Designing an antibody Fv against an HTH cro/C1-type domain-containing protein

Our target is an HTH cro/C1-type domain-containing protein from Pseudomonadota, whose residues carry no prefix: MNFILLDDTDVSQAYATYLRELRQRAKLSRAALAERSCVPAATIKKFELTGQISFRQLLLLWQTLDSLDRLYQLTQSNNARITTPSSIDEVLKDEF

Here is the starting Fv, its heavy (H:) and light (L:) chains each numbered sequentially: VH: QVQLVQSGAEVKKPGASVKVSCKGSGYTFADYWIHWVRQAPGQRLEWIGEINPYNGNAYYNQKFKGRVTLTVDISASTAYMELSSLRSEDTAVYYCARPLGKIPAAGDLDVWGQGTLVTVSS VL: DVVMTQSPLSLPVTPGEPASISCRSSQSLLDDDGKTFLNWYLQKPGQSPQLLIYGVSDRASGVPDRFSGSGSGTDFTLKISRVEAEDVGVYYCMQSYSLPLTFGQGTKVEIK

Here is the predicted structure of the unmutated complex.
């Protein structure tokens, strides 16, 4: 398999595929996901078929099907892994 | 062994509130949504709502909106359902249940609590 | 709300004979993905409900193969190929296509 540099379309399709698989494993219809995420079912369908969605709506789907923690960690500049919080206490220890 | 254990039976007067607890054990509590379903005597099962224990987001049957509040205490592995402004027609067995899979929001409810009888009488 | 309608509401049966329960939804439970969001529960006397069938036809763990589900769109059937004494109770269909989740009226199966 040849490796090709990823572009925005490749990444968008990968995210659409990932979230569709999570929805299907959860045994959720698009209507059921729409009601829980507040993203319209037509928008979910368009996203799953084309990869096109607003960033805000992507986050709403993500928090319904997965954890926003994973996306938040991508913005941590040094990649020197802050210990994955298994405990909010470790992250928020500002000393009592 | 996966279990959901509910609080005991309650007798209430009209206008009061009731809070039913549902303690999960034998699994990672935050990984599975908790649903609440009731059954009045001789009546069908009726879905009340669901809550995601990870973030505390709850979704309600509109029939109960304004009277029901779903909450969780992750540290106690316990979900709560509070129903206010009780009426005689709220007399029912109240169940908590969790879905078959680890994925949130599934409607295939596999593990059920034992039920909590709430009786509303004058 | 999606209305779920069962028939019959009462089903006296003889052990060893087949039984069939019908469920109709007020709208299609079929998603564009080809998945259908219809489930069946049994509530035995004095017990909590138990999941029998999900996704129209998939048996839950530990459910005997004498139970089978079929149907599509709005019309669904639960069949028991050979009723046993332990199968008595109330059978409910339930849709998980959209909120609120809704159940049928129940079909009480009892030995005659």
């Amino acid at each position: 398999m040849n490796f090709i540099l990823l572009d925005d379309t490749d990444v968008s399709q990968a995210y659409a595929t990932y979230l569709r698989e999570l929805r299907q494993r959860a045994k959720l219809s698009r209507a059921a996901l729409a009601e829980r995420s507040c993203v319209p079912a037509a928008t979910i369908k368009k996203f799953e078929l084309t990869g096109q969605i607003s960033f805000r709506q992507l986050l709403l789907l993500w928090q319904t099907l997965d954890s926003l923690d994973r996306l938040y960690q991508l913005t941590q500049s040094n990649n020197a892994r802050i210990t994955t919080p298994s405990s909010i206490d470790e992250v928020l220890k500002d000393e009592f | 062994q996966v279990q959901l254990v509910q609080s005991g039976a309650e007798v209430k007067k009209p206008g009061a509130s009731v809070k039913v607890s549902c303690k999960g054990s034998g699994y990672t509590f935050a990984d599975y949504w908790i649903h609440w379903v009731r059954q009045a005597p001789g009546q069908r099962l009726e879905w009340i709502g669901e809550i995601n224990p990870y973030n505390g987001n709850a979704y309600y049957n509109q029939k109960f909106k304004g009277r029901v509040t779903l909450t969780v205490d992750i540290s106690a592995s316990t979900a709560y359902m509070e129903l206010s402004s009780l009426r005689s027609e709220d007399t029912a067995v109240y169940y908590c249940a969790r879905p078959l899979g680890k994925i949130p929001a599934a409607g295939d409810l596999d593990v059920w609590g034992q039920g909590t009888l709430v009786t509303v009488s004058s | 709300d999606v209305v779920m309608t069962q028939s019959p509401l009462s089903l006296p049966v003889t052990p060893g004979e087949p039984a069939s329960i019908s469920c109709r939804s007020s709208q299609s439970l079929l998603d564009d993905d080809g998945k259908t969001f219809l489930n069946w529960y049994l509530q035995k006397p004095g017990q909590s409900p138990q999941l029998l069938i999900y996704g129209v036809s998939d048996r839950a763990s530990g459910v005997p193969d004498r139970f089978s589900g079929s149907g599509s769109g709005t019309d669904f059937t639960l069949k028991i190929s050979r009723v046993e004494a332990e199968d008595v109770g109330v059978y409910y269909c339930m849709q998980s296509y959209s909120l609120p989740l809704t159940f049928g009226q129940g079909t009480k199966v009892e030995i005659k």

Every structure and every shift in binding here is a computed prediction, unconfirmed by measurement.

Round 1. After H:E50W in CDR-H2 and L:D33Y in CDR-L1, the predicted affinity is lower. Originally, H:E50 forms a salt bridge with R36, while L:D33 pairs with R20, R23 and R30. The variant cannot be placed reliably, but neutral rings presumably serve these arginines less well than acids do. The start remains our working design.

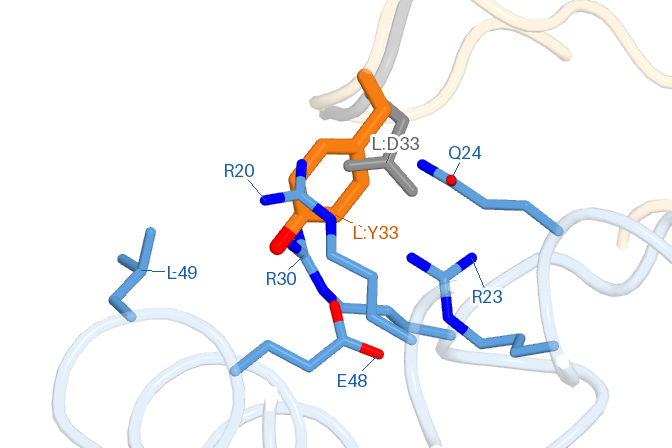
L:D33Y, overlaid on the earlier pose near R20, R23 and R30, with the old side chain gray, the new one orange and target residues blue. Only one of the repeated predictions is pictured each time, with dashes for its possible hydrogen bonds; the discussion ignores those that don't recur across predictions.

Round 2. Bearing H:E50W and, in CDR-H3, H:A106M, the binder is predicted to bind less strongly. H:A106 only grazes A26, and the model gives no trustworthy picture of its replacement. Removing the acid beside R36 is again a plausible cost, and we keep neither change.

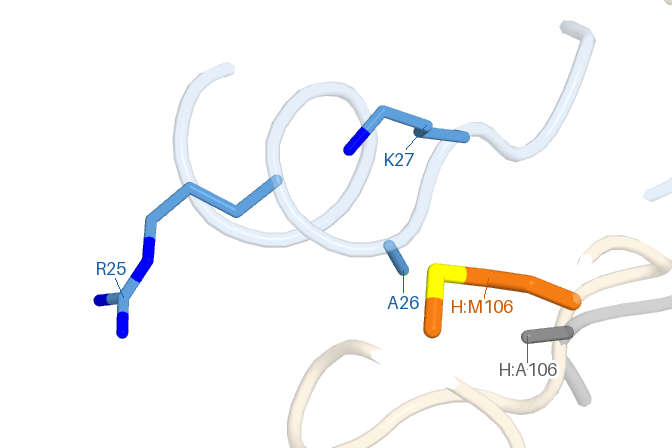
H:A106M beside target residues R25, A26 and K27.

Round 3. The computed outcome for H:P104G with L:D33E is a large gain. Glutamate retains the salt bridges to R20, R23 and R30 and the hydrogen bond to Q24, and its longer chain also rests against R30. Glycine, like proline before it, hardly meets the target, though it may let CDR-H3 relax. Either could be responsible, and both enter the working design.

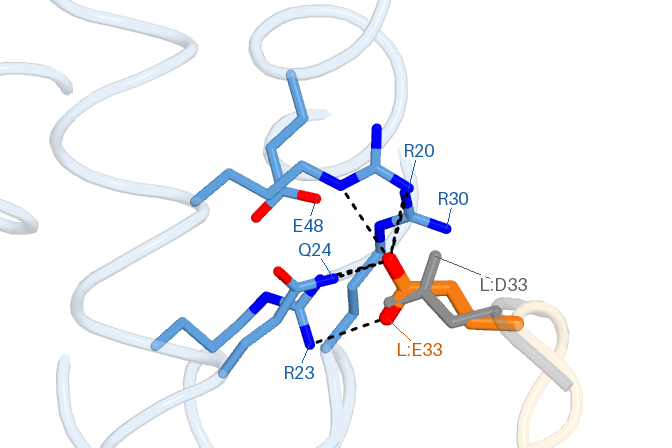
L:D33E among target residues R20, R23, Q24 and R30.

Round 4. It seems that L:E33Y, together with L:L99K in CDR-L3, is very unfavorable to predicted binding. Tyrosine removes the acid facing the arginine cluster, and lysine puts a positive charge where leucine lay against E35 and R36. Both could hurt, but we have no dependable structure to check.

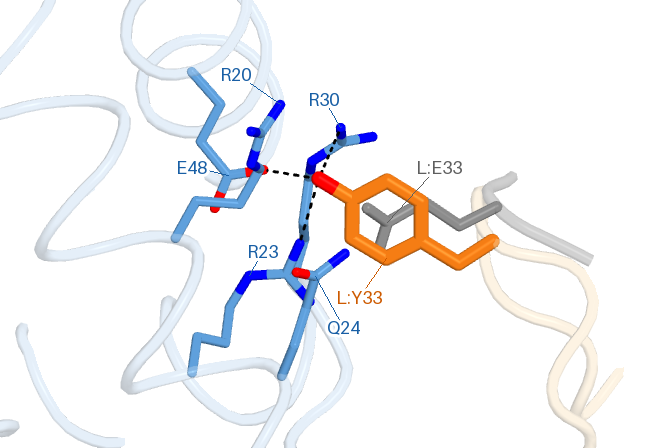
L:E33Y with target residues R20, R23, R30 and E48.

Round 5. Honestly, the mutant with H:W33D and L:L99E looks like a step backward in the prediction. The CDR-H1 tryptophan leans on R36, whereas aspartate finds no lasting partner. L:E99 gains a salt bridge to R36 but sits near the negative E35. That repulsion and the missing ring may outweigh the new pairing.

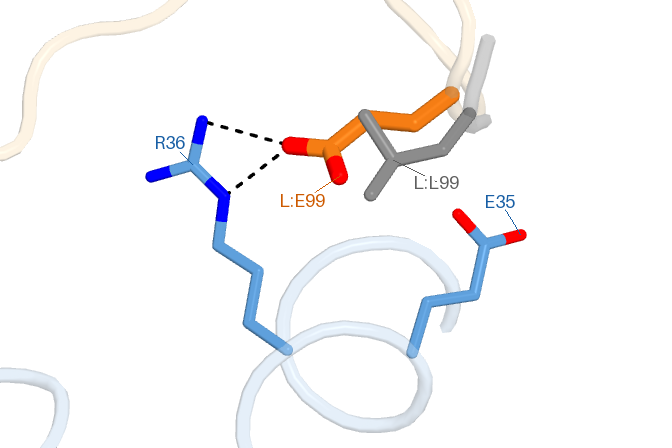
L:L99E next to target residues E35 and R36.

Round 6. After H:Y54K, H:I103Y and L:F37Y, the modelled affinity is higher. In CDR-H2, lysine touches D66 and S67 just as tyrosine did. In CDR-H3, H:Y103 meets R25, where isoleucine met the target's L22. In CDR-L1, the added hydroxyl of L:Y37 hydrogen-bonds to the S29 backbone, although L:Y97 lets go of S29. We cannot divide the credit, and all three changes carry forward.

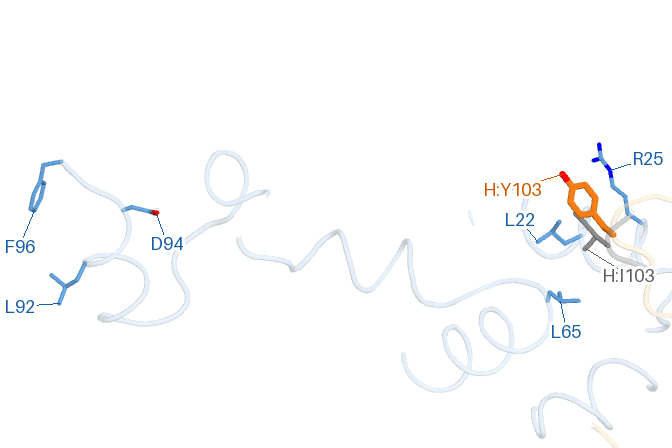
H:I103Y with target residues L22, R25 and L65.

Round 7. Bearing H:A105M in CDR-H3 and L:S98P in CDR-L3, the binder is expected to hold the target less tightly. Methionine keeps alanine's contacts with A26 and L28 and extends to the target's L65; proline, like serine, merely brushes E35. Elsewhere, H:N55 and H:N57 lose hydrogen bonds to the target backbone, and H:D108 loses its salt bridge to K27. Perhaps the extra bulk displaces these neighbors.

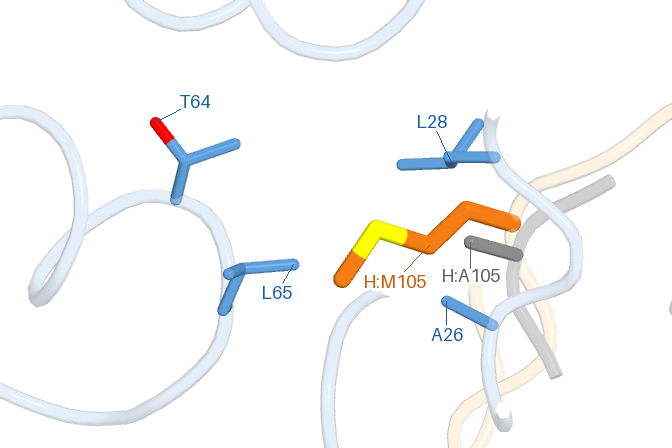
H:A105M among target residues A26, L28, T64 and L65.

Round 8. For H:N55L with H:A105Y, the predicted outcome against the working design is a loss. Leucine cannot reproduce the CDR-H2 asparagine's hydrogen bonds to the backbone of Q63 and D66. Tyrosine reaches R36 and the T64 backbone, but H:W33 and H:N52 respectively lose those same partners, so the ring may simply crowd out existing contacts.

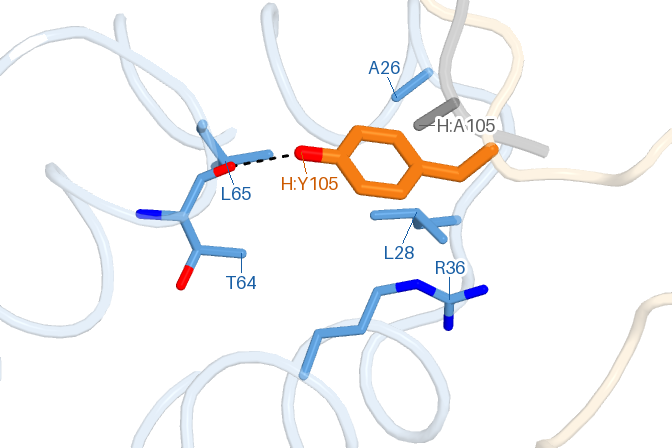
H:A105Y with target residues A26, L28, R36 and T64.

Round 9. Placed in the working design, H:D108Q and L:L99N seem strongly unfavorable to computed binding. In CDR-H3, glutamine still touches K27 but lacks the charge for a salt bridge. L:N99 keeps the backbone hydrogen bond to E35 while losing leucine's contact with R36. The whole binder also shifts, so the cost may be spread beyond these sites.

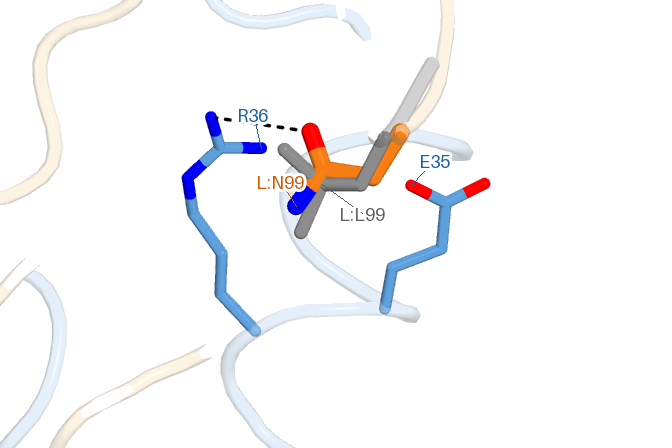
L:L99N beside target residues E35 and R36.

Round 10. The mutant with L:E33D and L:L99F, honestly, looks like a setback in the model. The shorter acid pairs only with R23, giving up R20, Q24 and R30 as the binder moves. Phenylalanine preserves leucine's contacts and adds A32. Aspartate did span the cluster in the starting design, so its reach seems to depend on how the binder sits.

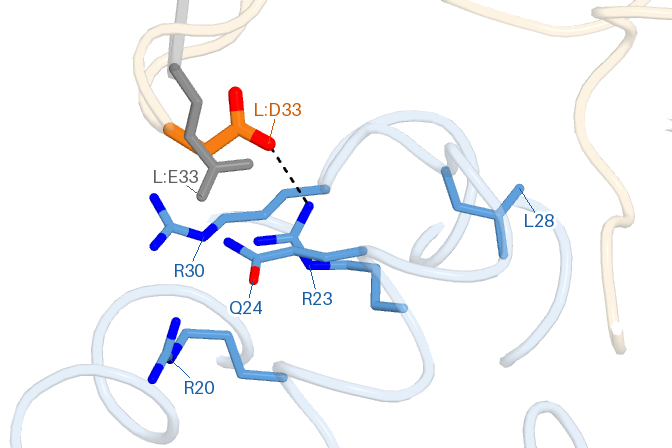
L:E33D facing target residues R20, R23, Q24 and R30.

Round 11. After H:W33Y and H:Y59A, the predicted affinity is much lower. Both original rings, from CDR-H1 and CDR-H2, lie against R36, and H:Y59 also hydrogen-bonds to its backbone. Now H:Y33 bonds to the T64 backbone instead, and alanine makes no consistent contact. R36 probably benefits from having aromatic faces around it.

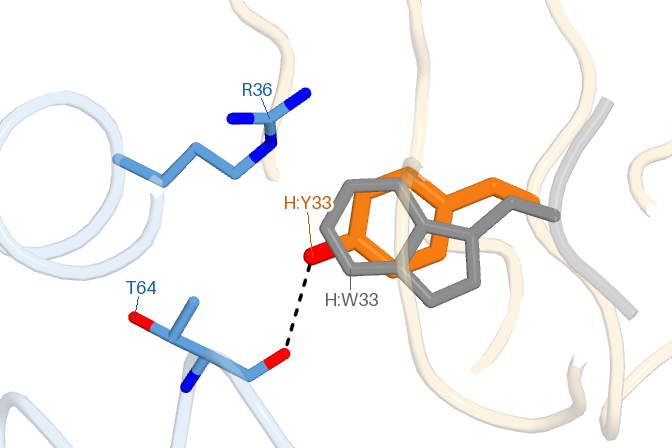
H:W33Y near target residues R36 and T64.

Round 12. Bearing H:W33V, H:N57R and L:E33D, the binder is computed to bind far less strongly. Valine falls short of R36, and the CDR-H2 arginine only skims Q63, whose backbone asparagine had bonded. L:D33 again holds just R23. Separate parts of the interface give way together, which may explain the size of the drop.

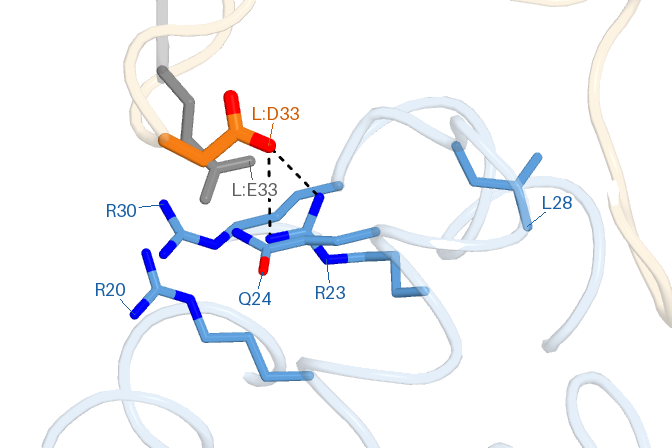
L:E33D with target residues R20, R23, L28 and R30.

Round 13. The modelled outcome for L:D32Y with L:L99N is a large loss. The CDR-L1 tyrosine trades a salt bridge with R30 for hydrogen bonds to R20, R30 and E48, while L:N99 no longer nestles against E35 and R36. Both variants containing L:L99N fall sharply, which makes it a suspect and leaves the tyrosine's own effect uncertain.

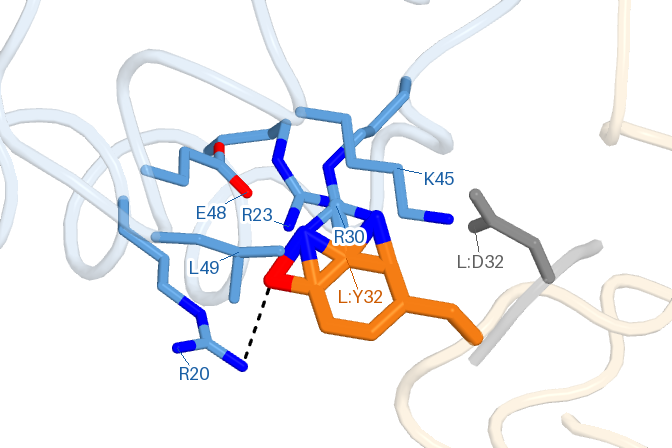
L:D32Y among target residues R20, R30, E48 and L49.

Round 14. It seems that H:K102L and L:E33W are highly unfavorable to predicted binding. The CDR-H3 position scarcely reaches R25 with either side chain. Tryptophan lies against the target's R20, R30 and L49 but forfeits glutamate's salt bridges and its bond to Q24. The likely lesson is that covering this patch cannot replace matching its charge.

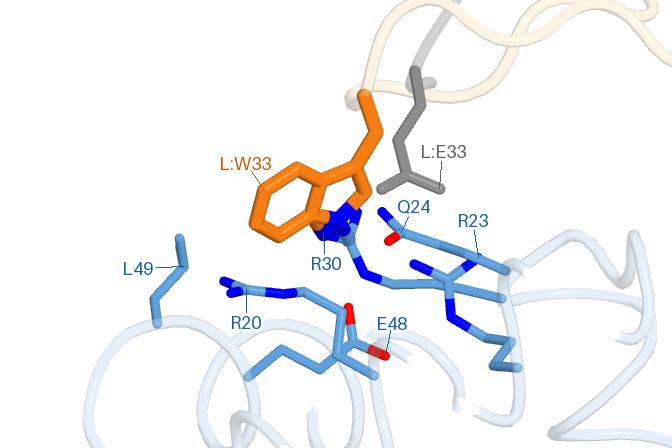
L:E33W with target residues R20, R23, R30 and L49.

Round 15. Frankly, the mutant with H:Y103I, H:A105G and L:E33D looks like a big step backward in the calculation. Isoleucine leaves R25 for the target's L65, glycine loses the backbone hydrogen bond with A26, and aspartate pairs with R23 alone. The binder shifts too, possibly because a looser CDR-H3 and a shorter acid anchor it poorly.

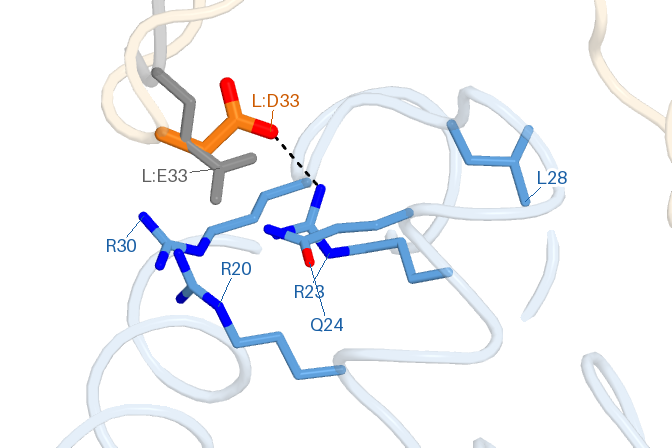
L:E33D near target residues R20, R23, Q24 and R30.

Round 16. After H:K54Y and H:A106D, the predicted affinity is higher. Tyrosine sits against D66 and S67 as lysine did, and neighboring H:N55 now touches S67. Aspartate keeps alanine's backbone bond with A26 and its contact with K27. An acid may suit that basic neighborhood, but no new salt bridge appears, and the contacts do not really explain the gain. Both changes join the working design.

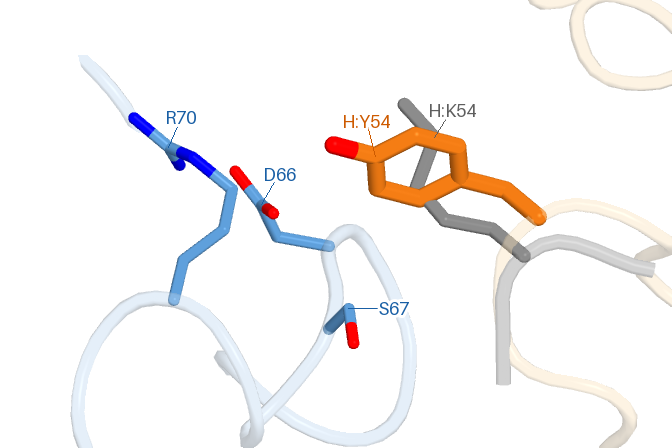
H:K54Y beside target residues D66, S67 and R70.

Round 17. Bearing H:Y59R and H:D108N, the binder is expected to bind much more weakly. Arginine hydrogen-bonds to the E35 backbone and stays against R36, though it brings a like charge there. Asparagine loses the salt bridge to K27 and finds no stable substitute. Both changes make the binder more positive, which probably suits this basic surface badly, and neither is kept.

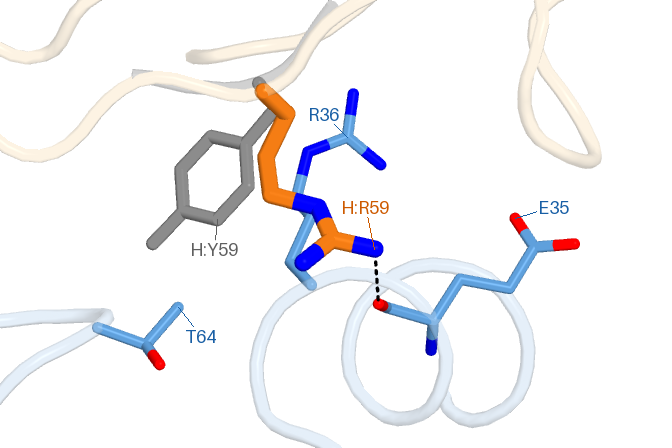
H:Y59R with target residues E35, R36 and T64.

The best design overall is the one from round 16, predicted to bind far better than the start, with a confidently modelled interface. It carries H:I103Y, H:P104G, H:A106D, L:D33E and L:F37Y: VH: QVQLVQSGAEVKKPGASVKVSCKGSGYTFADYWIHWVRQAPGQRLEWIGEINPYNGNAYYNQKFKGRVTLTVDISASTAYMELSSLRSEDTAVYYCARPLGKYGADGDLDVWGQGTLVTVSS VL: DVVMTQSPLSLPVTPGEPASISCRSSQSLLDDEGKTYLNWYLQKPGQSPQLLIYGVSDRASGVPDRFSGSGSGTDFTLKISRVEAEDVGVYYCMQSYSLPLTFGQGTKVEIK

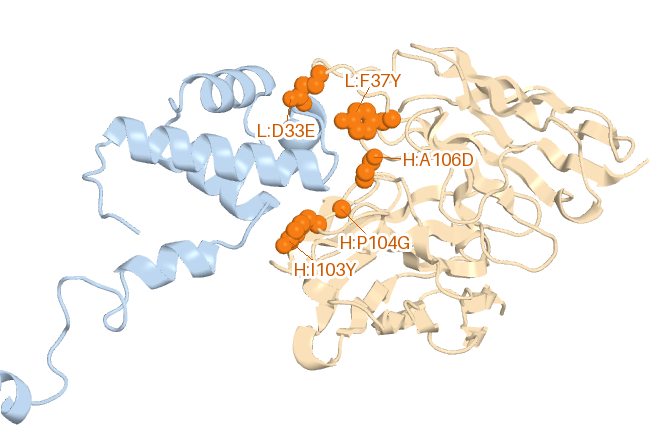
The whole final complex, with the target pale blue, the binder pale orange and side chains that differ from the start as orange spheres.

So what does this target want? The changes always come in groups, so each preference is an inference. Above all, the predictions favor acids facing its basic residues: the long L:E33 for R20, R23 and R30, L:D32 for R30, H:D108 for K27, and H:E50 for R36. Around R36 they also favor the rings of H:W33 and H:Y59 and the nonpolar L:L99.

The target's backbone is best met by the asparagines H:N52, H:N55 and H:N57 around Q63, T64 and D66, by the hydroxyl of L:Y37 at S29, and by the main chain of H:A105 and H:D106 at A26. The favored CDR-H3 also places H:Y103 against R25, with a flexible H:G104 beside it.

The predictions argue against neutralizing those acids, shortening L:E33, shrinking the rings around R36, making L:L99 polar or charged, and replacing H:A105 with either bulk or glycine. A larger side chain often adds contacts of its own here, yet the variant ranks lower when established salt bridges and backbone hydrogen bonds give way.